Interviewer: The target is Stress-response A/B barrel domain-containing protein: MVEHVVLIKWKADVSEAEKQHLLESLKALRDQIEGIQELRVGHNFSARSLGYDAGLVVTFADVESLSSYGPHPLHQKVAVRLNQAADLLALDFHPL

The starting antibody Fv, numbered sequentially along each chain, is: VH: QVQLQQSGPGLVKPSGTLSLTCAVSGASSNVEAVQSWVRQSPGRGLEWIGGIYGNLVTLYSPSLKSRVTMSVDQPKNQFSLHLTSVTAADTAVYYCARTEVGGDYWGQGTLVTVSS VL: DIQLTQSPSSLSVSVGDRVTITCRASQAIKQALAWYQQKPGKAPKLLLYAADELQSGVPSRFSGSGSGTDFTLTISSLQPEDFATYYCQHVGKLYFFGGGTKVEIK

This is the structural model for those sequences.
């Protein structure tokens, strides 16, 4: 089991509409890409986040499923716009 | 600007090992890149050989899996192809490629001829 | 394994023509399909990904459509620099290329 975590820090000139659109586009990937066991995305409400505004958690069965997700064209379609709109920090781990 | 530069011998004897290296320069991100090898021959067109995702996972074409190994030299930012037990059917132009979000980059190509 | 069948294998056209190339997958692949252009002696160049998304720097005369098994690349008005071979590619867990379509000057 692999947990893929992404923290999202919006760039200065990104509209609230674009932020919402991108988060909804990430949420929709659950139904578009095989190998996703769970996908959760949401706004940060904590003050201790070092300026990160949103989070994504994706659960995969194995690292091969993660490796198929990253380059998947439907993920790339969202990722192009997301990287233009935000600074991202990613973490991957096996649950203990 | 990302650039891929290929190196390695263009002539390999039958039953020998084909070895190529791809040097990557100008990459601005260390995340979510796929680095792959593709070959092209007149009889088979473009053929994906294998790919390395983020130094995590290496996947190979099923038809070549028993003879192919790919590796990464992280300090040099290079990745390599090794294809064993070559025959004339392995004569092709070999390309390395790097795919990342918003980017698709290819090496210049190396003609490898398998001949005695 | 997924097999991609391109048609036609070649065509002769003139500058300004509308060009349509098809790619058929042996099973449904949703929109996980890319299109490449290749000129002699050069590496392939990505034109479209996710069936219909234009790669940065690619002219808008190129467009793609399709979902499932049947995909189309269209060049709305062929330019002199568009004479090349075009390949479709499925991008999933493994990667597969079509056989190519050569677009030649009439």
């Amino acid at each position: 089991m692999v947990e893929h975590v992404v923290l999202i820090k919006w760039k200065a000139d990104v509209s609230e509409a674009e932020k919402q659109h991108l988060l909804e586009s990430l949420k929709a990937l659950r139904d578009q890409i095989e190998g996703i066991q769970e996908l959760r995305v949401g706004h940060n409400f904590s003050a201790r986040s070092l300026g990160y505004d949103a989070g994504l958690v994706v659960t995969f069965a194995d690292v091969e499923s993660l490796s198929s997700y990253g380059p998947h064209p439907l993920h790339q379609k969202v990722a192009v716009r997301l990287n233009q709109a935000a600074d991202l920090l990613a973490l991957d781990f096996h649950p203990l | 600007q990302v650039q891929l530069q290929q190196s390695g011998p263009g002539l390999v004897k039958p039953s020998g090992t084909l070895s190529l290296t791809c040097a990557v320069s100008g990459a601005s991100s260390n995340v979510e890149a796929v680095q792959s090898w593709v070959r092209q021959s007149p009889g088979r067109g473009l053929e994906w050989i294998g790919g390395i995702y983020g130094n995590l996972v290496t996947l190979y074409s099923p038809s070549l899996k028993s003879r192919v190994t790919m590796s990464v030299d992280q300090p040099k930012n290079q990745f390599s192809l090794h294809l064993t037990s070559v025959t004339a059917a392995d004569t092709a132009v070999y390309y390395c490629a790097r795919t990342e979000v918003g980017g698709d980059y290819w090496g210049q190509g190396t003609l490898v001829t398998v001949s005695s | 394994d997924i097999q991609l069948t391109q048609s036609p294998s070649s065509l002769s056209v003139s500058v300004g023509d509308r060009v349509t190339i098809t790619c058929r997958a042996s099973q449904a692949i949703k929109q996980a399909l890319a299109w490449y252009q290749q000129k002699p002696g050069k590496a392939p160049k990505l034109l479209l990904y996710a069936a219909d998304e234009l790669q940065s720097g690619v002219p808008s005369r190129f467009s793609g459509s399709g979902s499932g098994t049947d995909f189309t690349l269209t060049i709305s008005s062929l330019q002199p620099e568009d004479f090349a071979t075009y390949y479709c590619q499925h991008v999933g867990k493994l990667y597969f290329f079509g056989g190519g379509t050569k677009v030649e000057i009439k």

Designer: Every structure and binding outcome here is a prediction from a modeled interface, not a measurement.

Interviewer: What comes of the first step, VH V34Q/L59I?

Designer: It is predicted to be helpful, and the result becomes the parent sequence. In CDR-H1, glutamine rests against target P71 as valine does, but adds a polar amide. In CDR-H2, leucine only grazes target E64 and S67, whereas isoleucine, which branches nearer the backbone, settles against E64. Contacts elsewhere with target L66 and P73 are lost, and neither substitution can take sole credit for the gain.

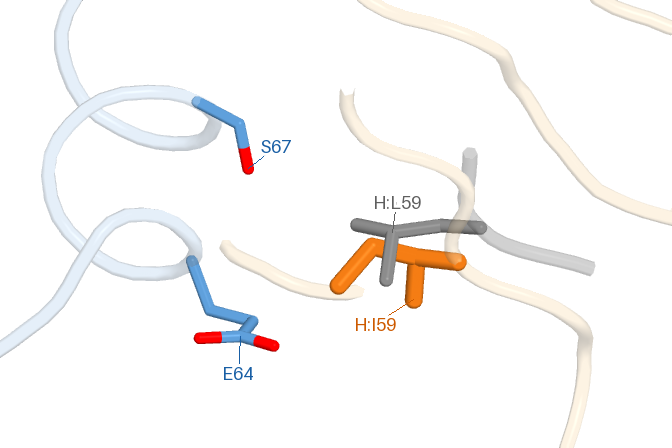
VH L59I is shown near target E64 and S67, with the old side chain gray, the new one orange and target residues blue. These views use one predicted model apiece and draw its polar contacts as dashes; the discussion ignores those that don't recur across predictions.

Interviewer: How about VL Y49H/V91R?

Designer: The pair is predicted to be harmful, so the parent sequence stays. The framework tyrosine lies against target Q76 and K77, while the smaller histidine finds no stable contact. In CDR-L3, arginine keeps valine's contact with target P73. Losing the tyrosine's surface is a plausible cause, though the added charge may also matter.

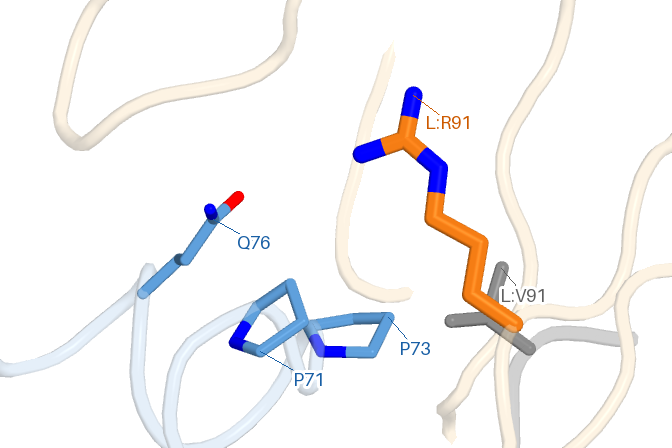
VL V91R is shown with target P71, P73 and Q76.

Interviewer: What happens with VH Q34V and VL K93L?

Designer: They are predicted to be very damaging. Valine still meets target P71, and leucine in CDR-L3 only brushes target E64 and S68, much as lysine brushes S68. VH Y53 loses its contact with target G70, but these modest shifts hardly explain so large a drop.

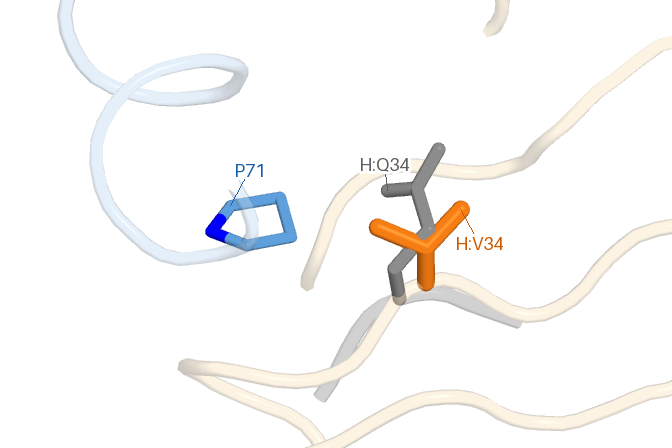
VH Q34V appears beside target P71.

Interviewer: And VH Q34V with VL Q31K?

Designer: That combination is predicted to be strongly harmful. The contact with target P71 persists, and the CDR-L1 lysine leans on target L74, which glutamine scarcely reaches. VH Y53 also regains target L66, and VL A32 regains target P73. The contacts do not account for this outcome: touching more of the target need not improve a design.

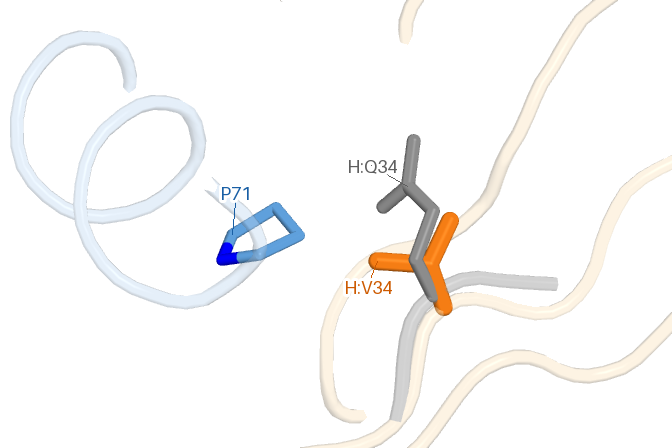
Target P71 is drawn next to VH Q34V.

Interviewer: What about VH Q34V/T58K?

Designer: It is predicted to be damaging. Valine again meets target P71, neither residue at VH 58 in CDR-H2 holds a contact, and neighboring VH V57 loses target E64. Setbacks with different partners suggest that glutamine is preferable at VH 34, although that substitution never appears alone.

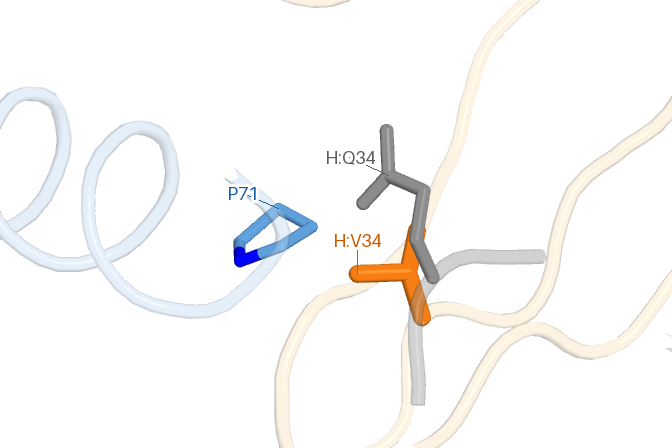
This view shows VH Q34V with target P71.

Interviewer: How does VL A32S/A50Q fare?

Designer: This step is predicted to be severely damaging. In the parent sequence, VL A32 in CDR-L1 skims target H72 and P73, and VL A50 in CDR-L2 sits against that same proline. The variant has no reliable modeled placement, so its contacts are unknown. Larger, more polar side chains may fit poorly beside the proline ring.

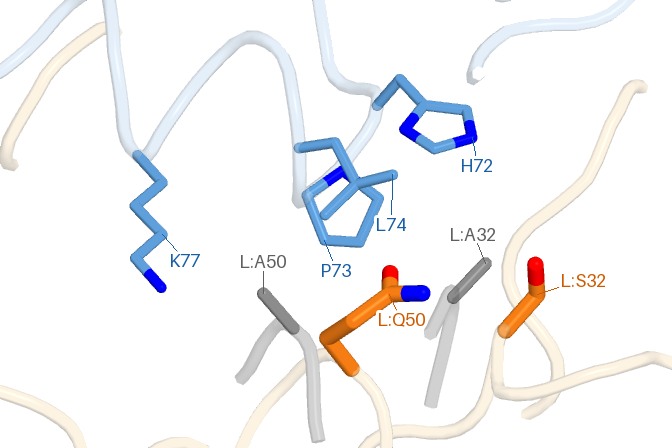
VL A32S/A50Q is shown with target H72, P73, L74 and K77.

Interviewer: What of VH Y53H with VL A32Q?

Designer: Together they are predicted to be very harmful. The CDR-H2 tyrosine covers target S67, G70 and P71, where glycine's lack of a side chain may let a broad ring approach. Histidine shrinks that ring, while glutamine adds bulk near target H72 and P73. Either could be responsible, and the new complex is too uncertain to interpret.

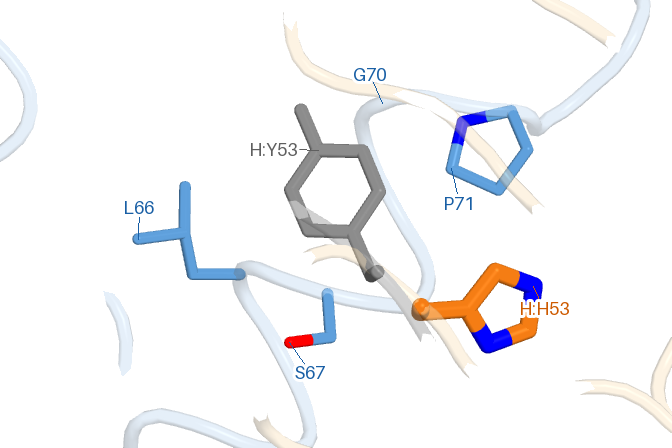
VH Y53H appears with target L66, S67, G70 and P71.

Interviewer: What does VH A33L/G54P do?

Designer: It is predicted to be advantageous, and both substitutions join the parent sequence. Alanine in CDR-H1 has no lasting contact, but leucine reaches target G70 and P71, laying a hydrophobic side chain against the proline ring. Neither residue at VH 54 engages the target, though proline may stiffen CDR-H2. Meanwhile, VH E100 gains a backbone hydrogen bond to target Q76, and VH Y53 gives up target G70. Either substitution could contribute.

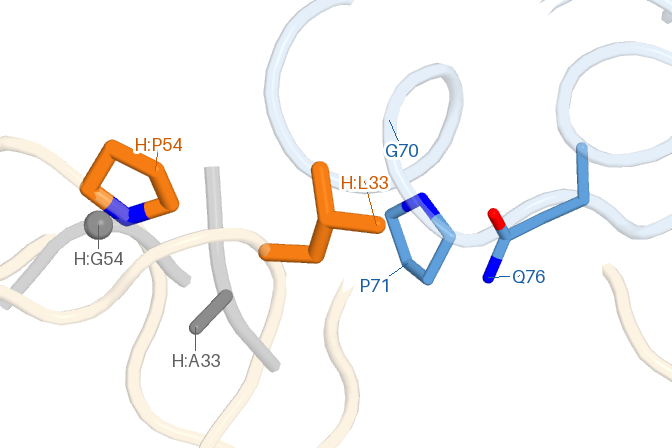
VH A33L/G54P is drawn with target G70, P71 and Q76.

Interviewer: And VH P54G alongside VL Q31K?

Designer: That is predicted to be highly damaging. VH 54 still makes no steady contact, but glycine may loosen the loop. At VL 31, a faint touch on target L74 gives way to a positive charge near target K77, which could repel it. VH V101 picks up target N83 without rescuing the design.

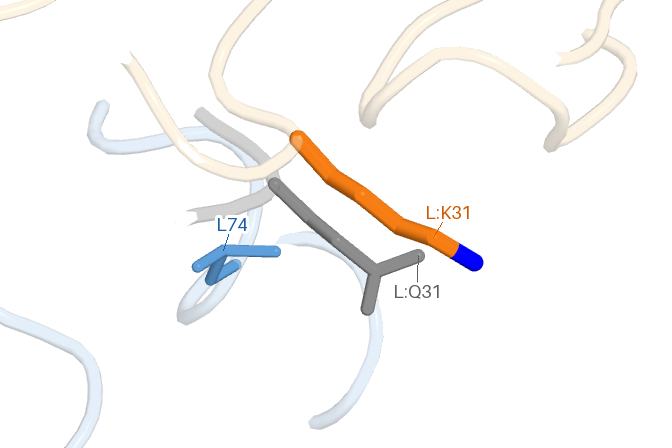
VL Q31K is shown near target L74.

Interviewer: Where does VH L33I with VL Y49I lead?

Designer: The pair is predicted to be strongly harmful. Isoleucine at VH 33 loses leucine's hold on target G70 and P71, suggesting that shape matters as well as hydrophobicity. VL Y49 spans target P73, Q76 and K77, whereas its replacement merely grazes the first two. Despite new contacts elsewhere, the VH E100 hydrogen bond disappears, as does the salt bridge from VL E53 to target K77.

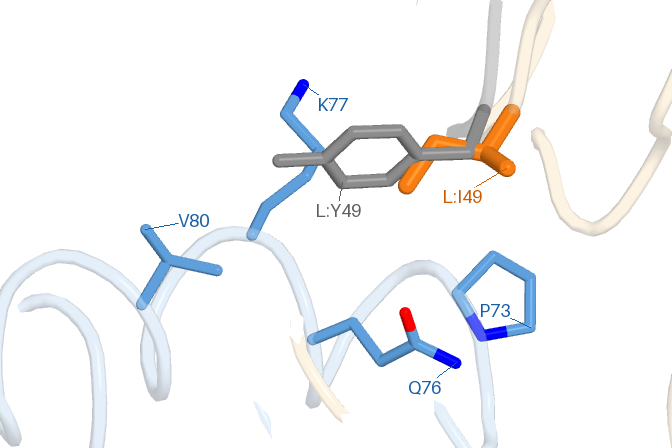
VL Y49I appears with target P73, Q76, K77 and V80.

Interviewer: What is the outcome for VH Q34V/I59L?

Designer: Undoing the first step is predicted to be harmful. The two positions keep their respective contacts with target P71 and E64, but their neighbors rearrange. VH L33 leaves target G70 and P71, and VH Y53 trades target P71 for S68. New contacts with target G70 and S67 apparently do not compensate.

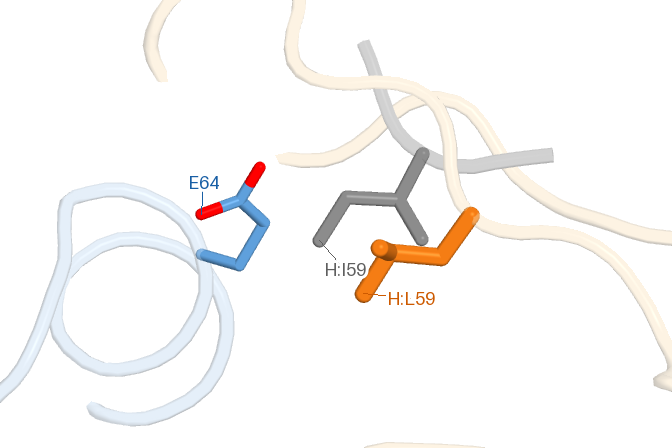
VH I59L is drawn beside target E64.

Interviewer: How about VH Y53W with VL Q31M?

Designer: They are predicted to be severely damaging. Tyrosine fits against target S67 and P71, and the VL glutamine lightly touches target L74. No dependable arrangement emerges for the variant. Tryptophan may be too bulky, but its effect cannot be separated from methionine's.

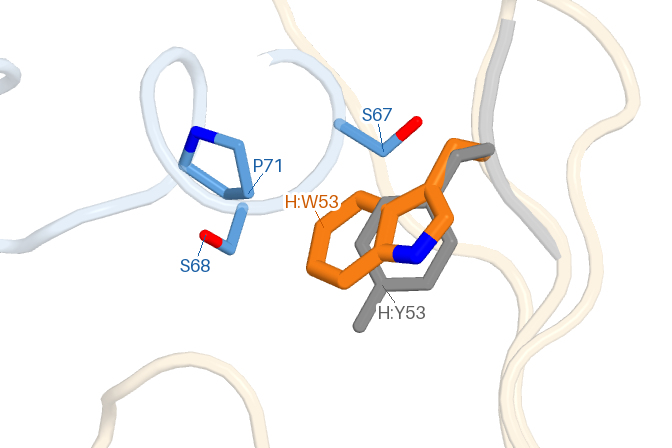
VH Y53W is shown with target S67, S68 and P71.

Interviewer: What happens in CDR-H3 with VH T99I/G102L?

Designer: This is predicted to be very harmful. Threonine skims target P71 and Q76, while isoleucine holds no contact. Glycine brushes target Q76 and V80, and leucine brushes only V80. VH L33 also loses target G70 and P71, and VH V57 loses target S67, so the added bulk may disturb the neighboring loops.

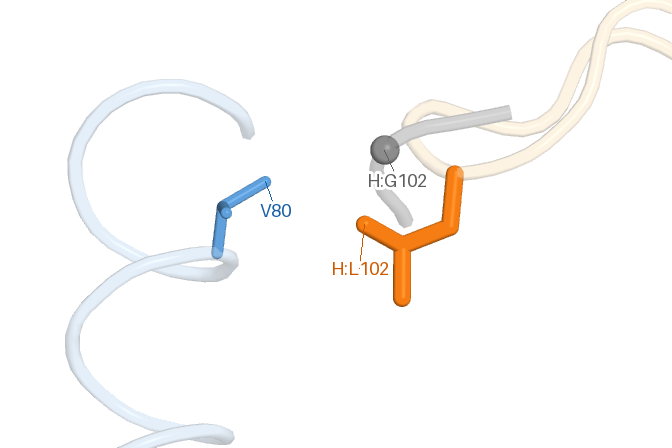
Target V80 appears beside VH G102L.

Interviewer: And VH I59L with VL Q31K?

Designer: The combination is predicted to be highly damaging. Locally little changes: VH 59 still meets target E64, and VL 31 still grazes target L74. Yet VH L33 again comes away from target G70 and P71, which may outweigh contacts gained elsewhere. Both steps containing VH I59L share that loss, hinting that isoleucine helps position the interface.

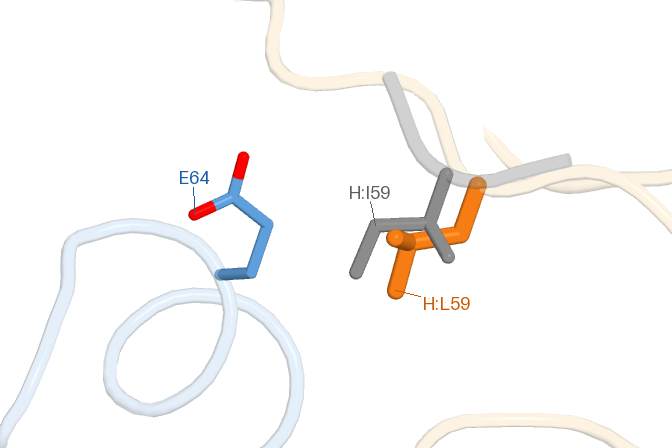
This view shows VH I59L and target E64.

Interviewer: What follows from VH Y53I with VL A50M?

Designer: That step is predicted to be strongly harmful. It removes the aromatic ring from target S67 and P71 and puts a long side chain where alanine nestles against target P73 and K77. The variant cannot be placed with confidence, so lost ring contact and crowding remain only possible explanations.

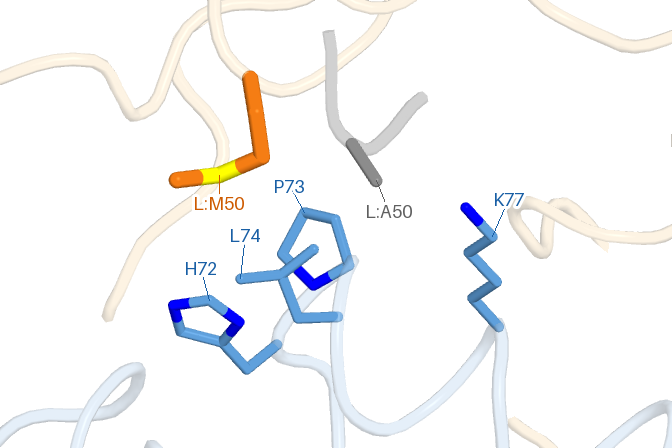
VL A50M is drawn with target H72, P73, L74 and K77.

Interviewer: How do VH L33H and VL K93N fare?

Designer: They are predicted to be very damaging. Histidine only brushes target P71, where leucine covers both G70 and P71. Asparagine exchanges lysine's contact with target E64 for a hydrogen bond to target S68, and VH N55 gains one to target S67. These polar gains seem a poor trade for the lost packing.

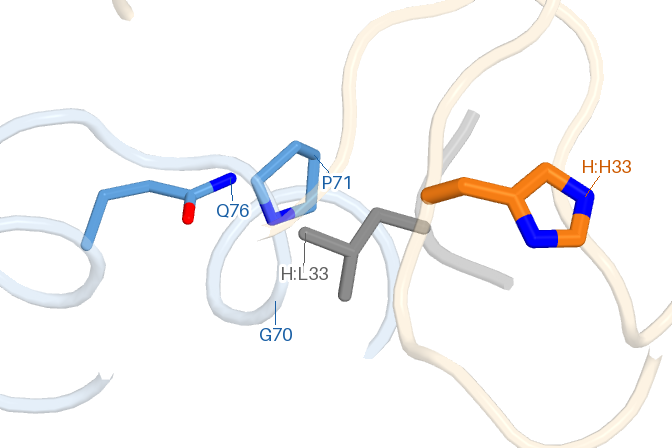
VH L33H appears with target G70, P71 and Q76.

Interviewer: What about VH E32G/V101L?

Designer: It is predicted to be helpful, and both substitutions enter the parent sequence. In CDR-H3, valine meets target A79 and V80, while the longer leucine also reaches Q76 and N83 along that helix face. Neither residue at VH 32 has a stable contact, though glycine may let CDR-H1 adjust. VH L33 gains target Q76 as VH E100 loses its hydrogen bond there. Broader packing is a plausible reason, but neither substitution is isolated.

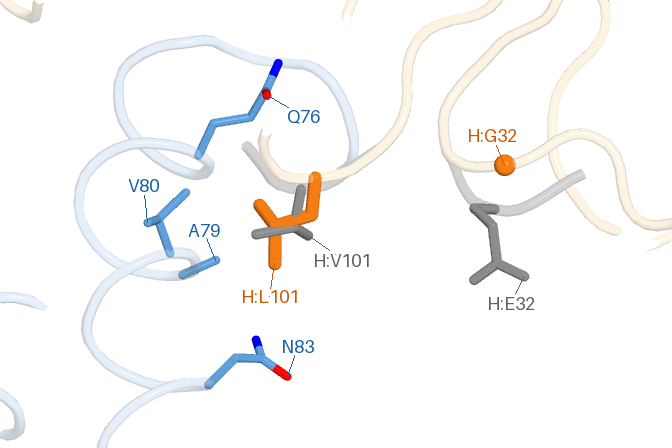
VH E32G/V101L is shown with target Q76, A79, V80 and N83.

Interviewer: And VH L33M/G102L?

Designer: This pair is predicted to be harmful and is not kept. Methionine retains target G70 and P71 but loses Q76. Leucine at VH 102 presses on target V80, which glycine only skims. However, VH Q34 loses target P71 and VL Y49 loses target K77, so the local gain may cost the wider fit.

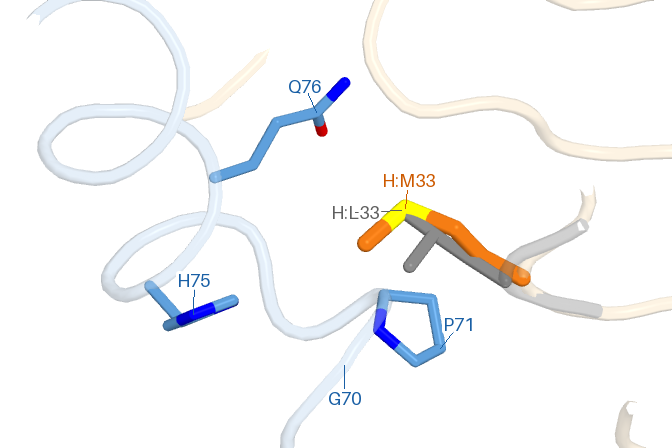
VH L33M is drawn with target G70, P71, H75 and Q76.

Interviewer: Which design is best overall?

Designer: The one carrying VH E32G/A33L/V34Q/G54P/L59I/V101L, with VL unchanged. Its predicted binding is far better than the starting design's, and its interface is modeled with confidence. Its sequence is: VH: QVQLQQSGPGLVKPSGTLSLTCAVSGASSNVGLQQSWVRQSPGRGLEWIGGIYPNLVTIYSPSLKSRVTMSVDQPKNQFSLHLTSVTAADTAVYYCARTELGGDYWGQGTLVTVSS VL: DIQLTQSPSSLSVSVGDRVTITCRASQAIKQALAWYQQKPGKAPKLLLYAADELQSGVPSRFSGSGSGTDFTLTISSLQPEDFATYYCQHVGKLYFFGGGTKVEIK

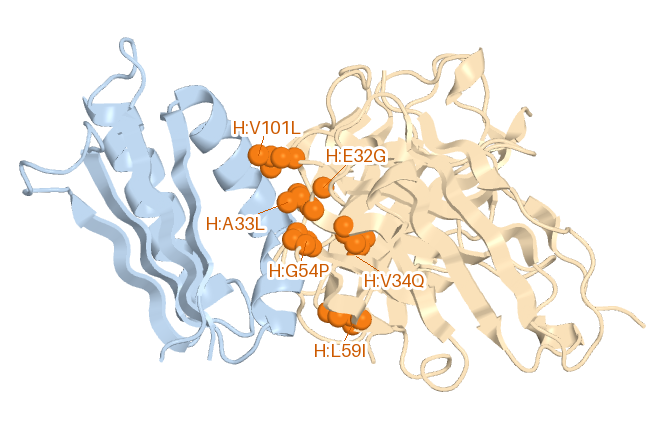
The whole final complex shows the target in pale blue, the binder in pale orange and side chains that differ from the start as orange spheres.

Interviewer: What does this target want from a binder?

Designer: The predictions favor close, well-shaped packing around target P71, supplied by leucine at VH 33, glutamine at VH 34 and tyrosine at VH 53. They also favor aliphatic side chains on the flanking helices: VH V57 against target V63, E64 and S67, VH I59 against target E64, and VH L101 across target Q76, A79, V80 and N83. VH G32 and P54 may help through loop shape.

On VL, the favored design keeps aromatic Y49 against target Q76 and K77, with compact VL A50 and V91 against target P73. Acidic VL D52 and E53 form salt bridges with target K77, while VL K30 hydrogen-bonds to the backbone of target D31 and rests on target Q32.

The predictions disfavor replacing either of those tyrosines or VH L33, enlarging VL A32, VL A50 or VH G102, and placing lysine at VL 31. Because the substitutions all come in pairs, each preference at a single position remains an inference.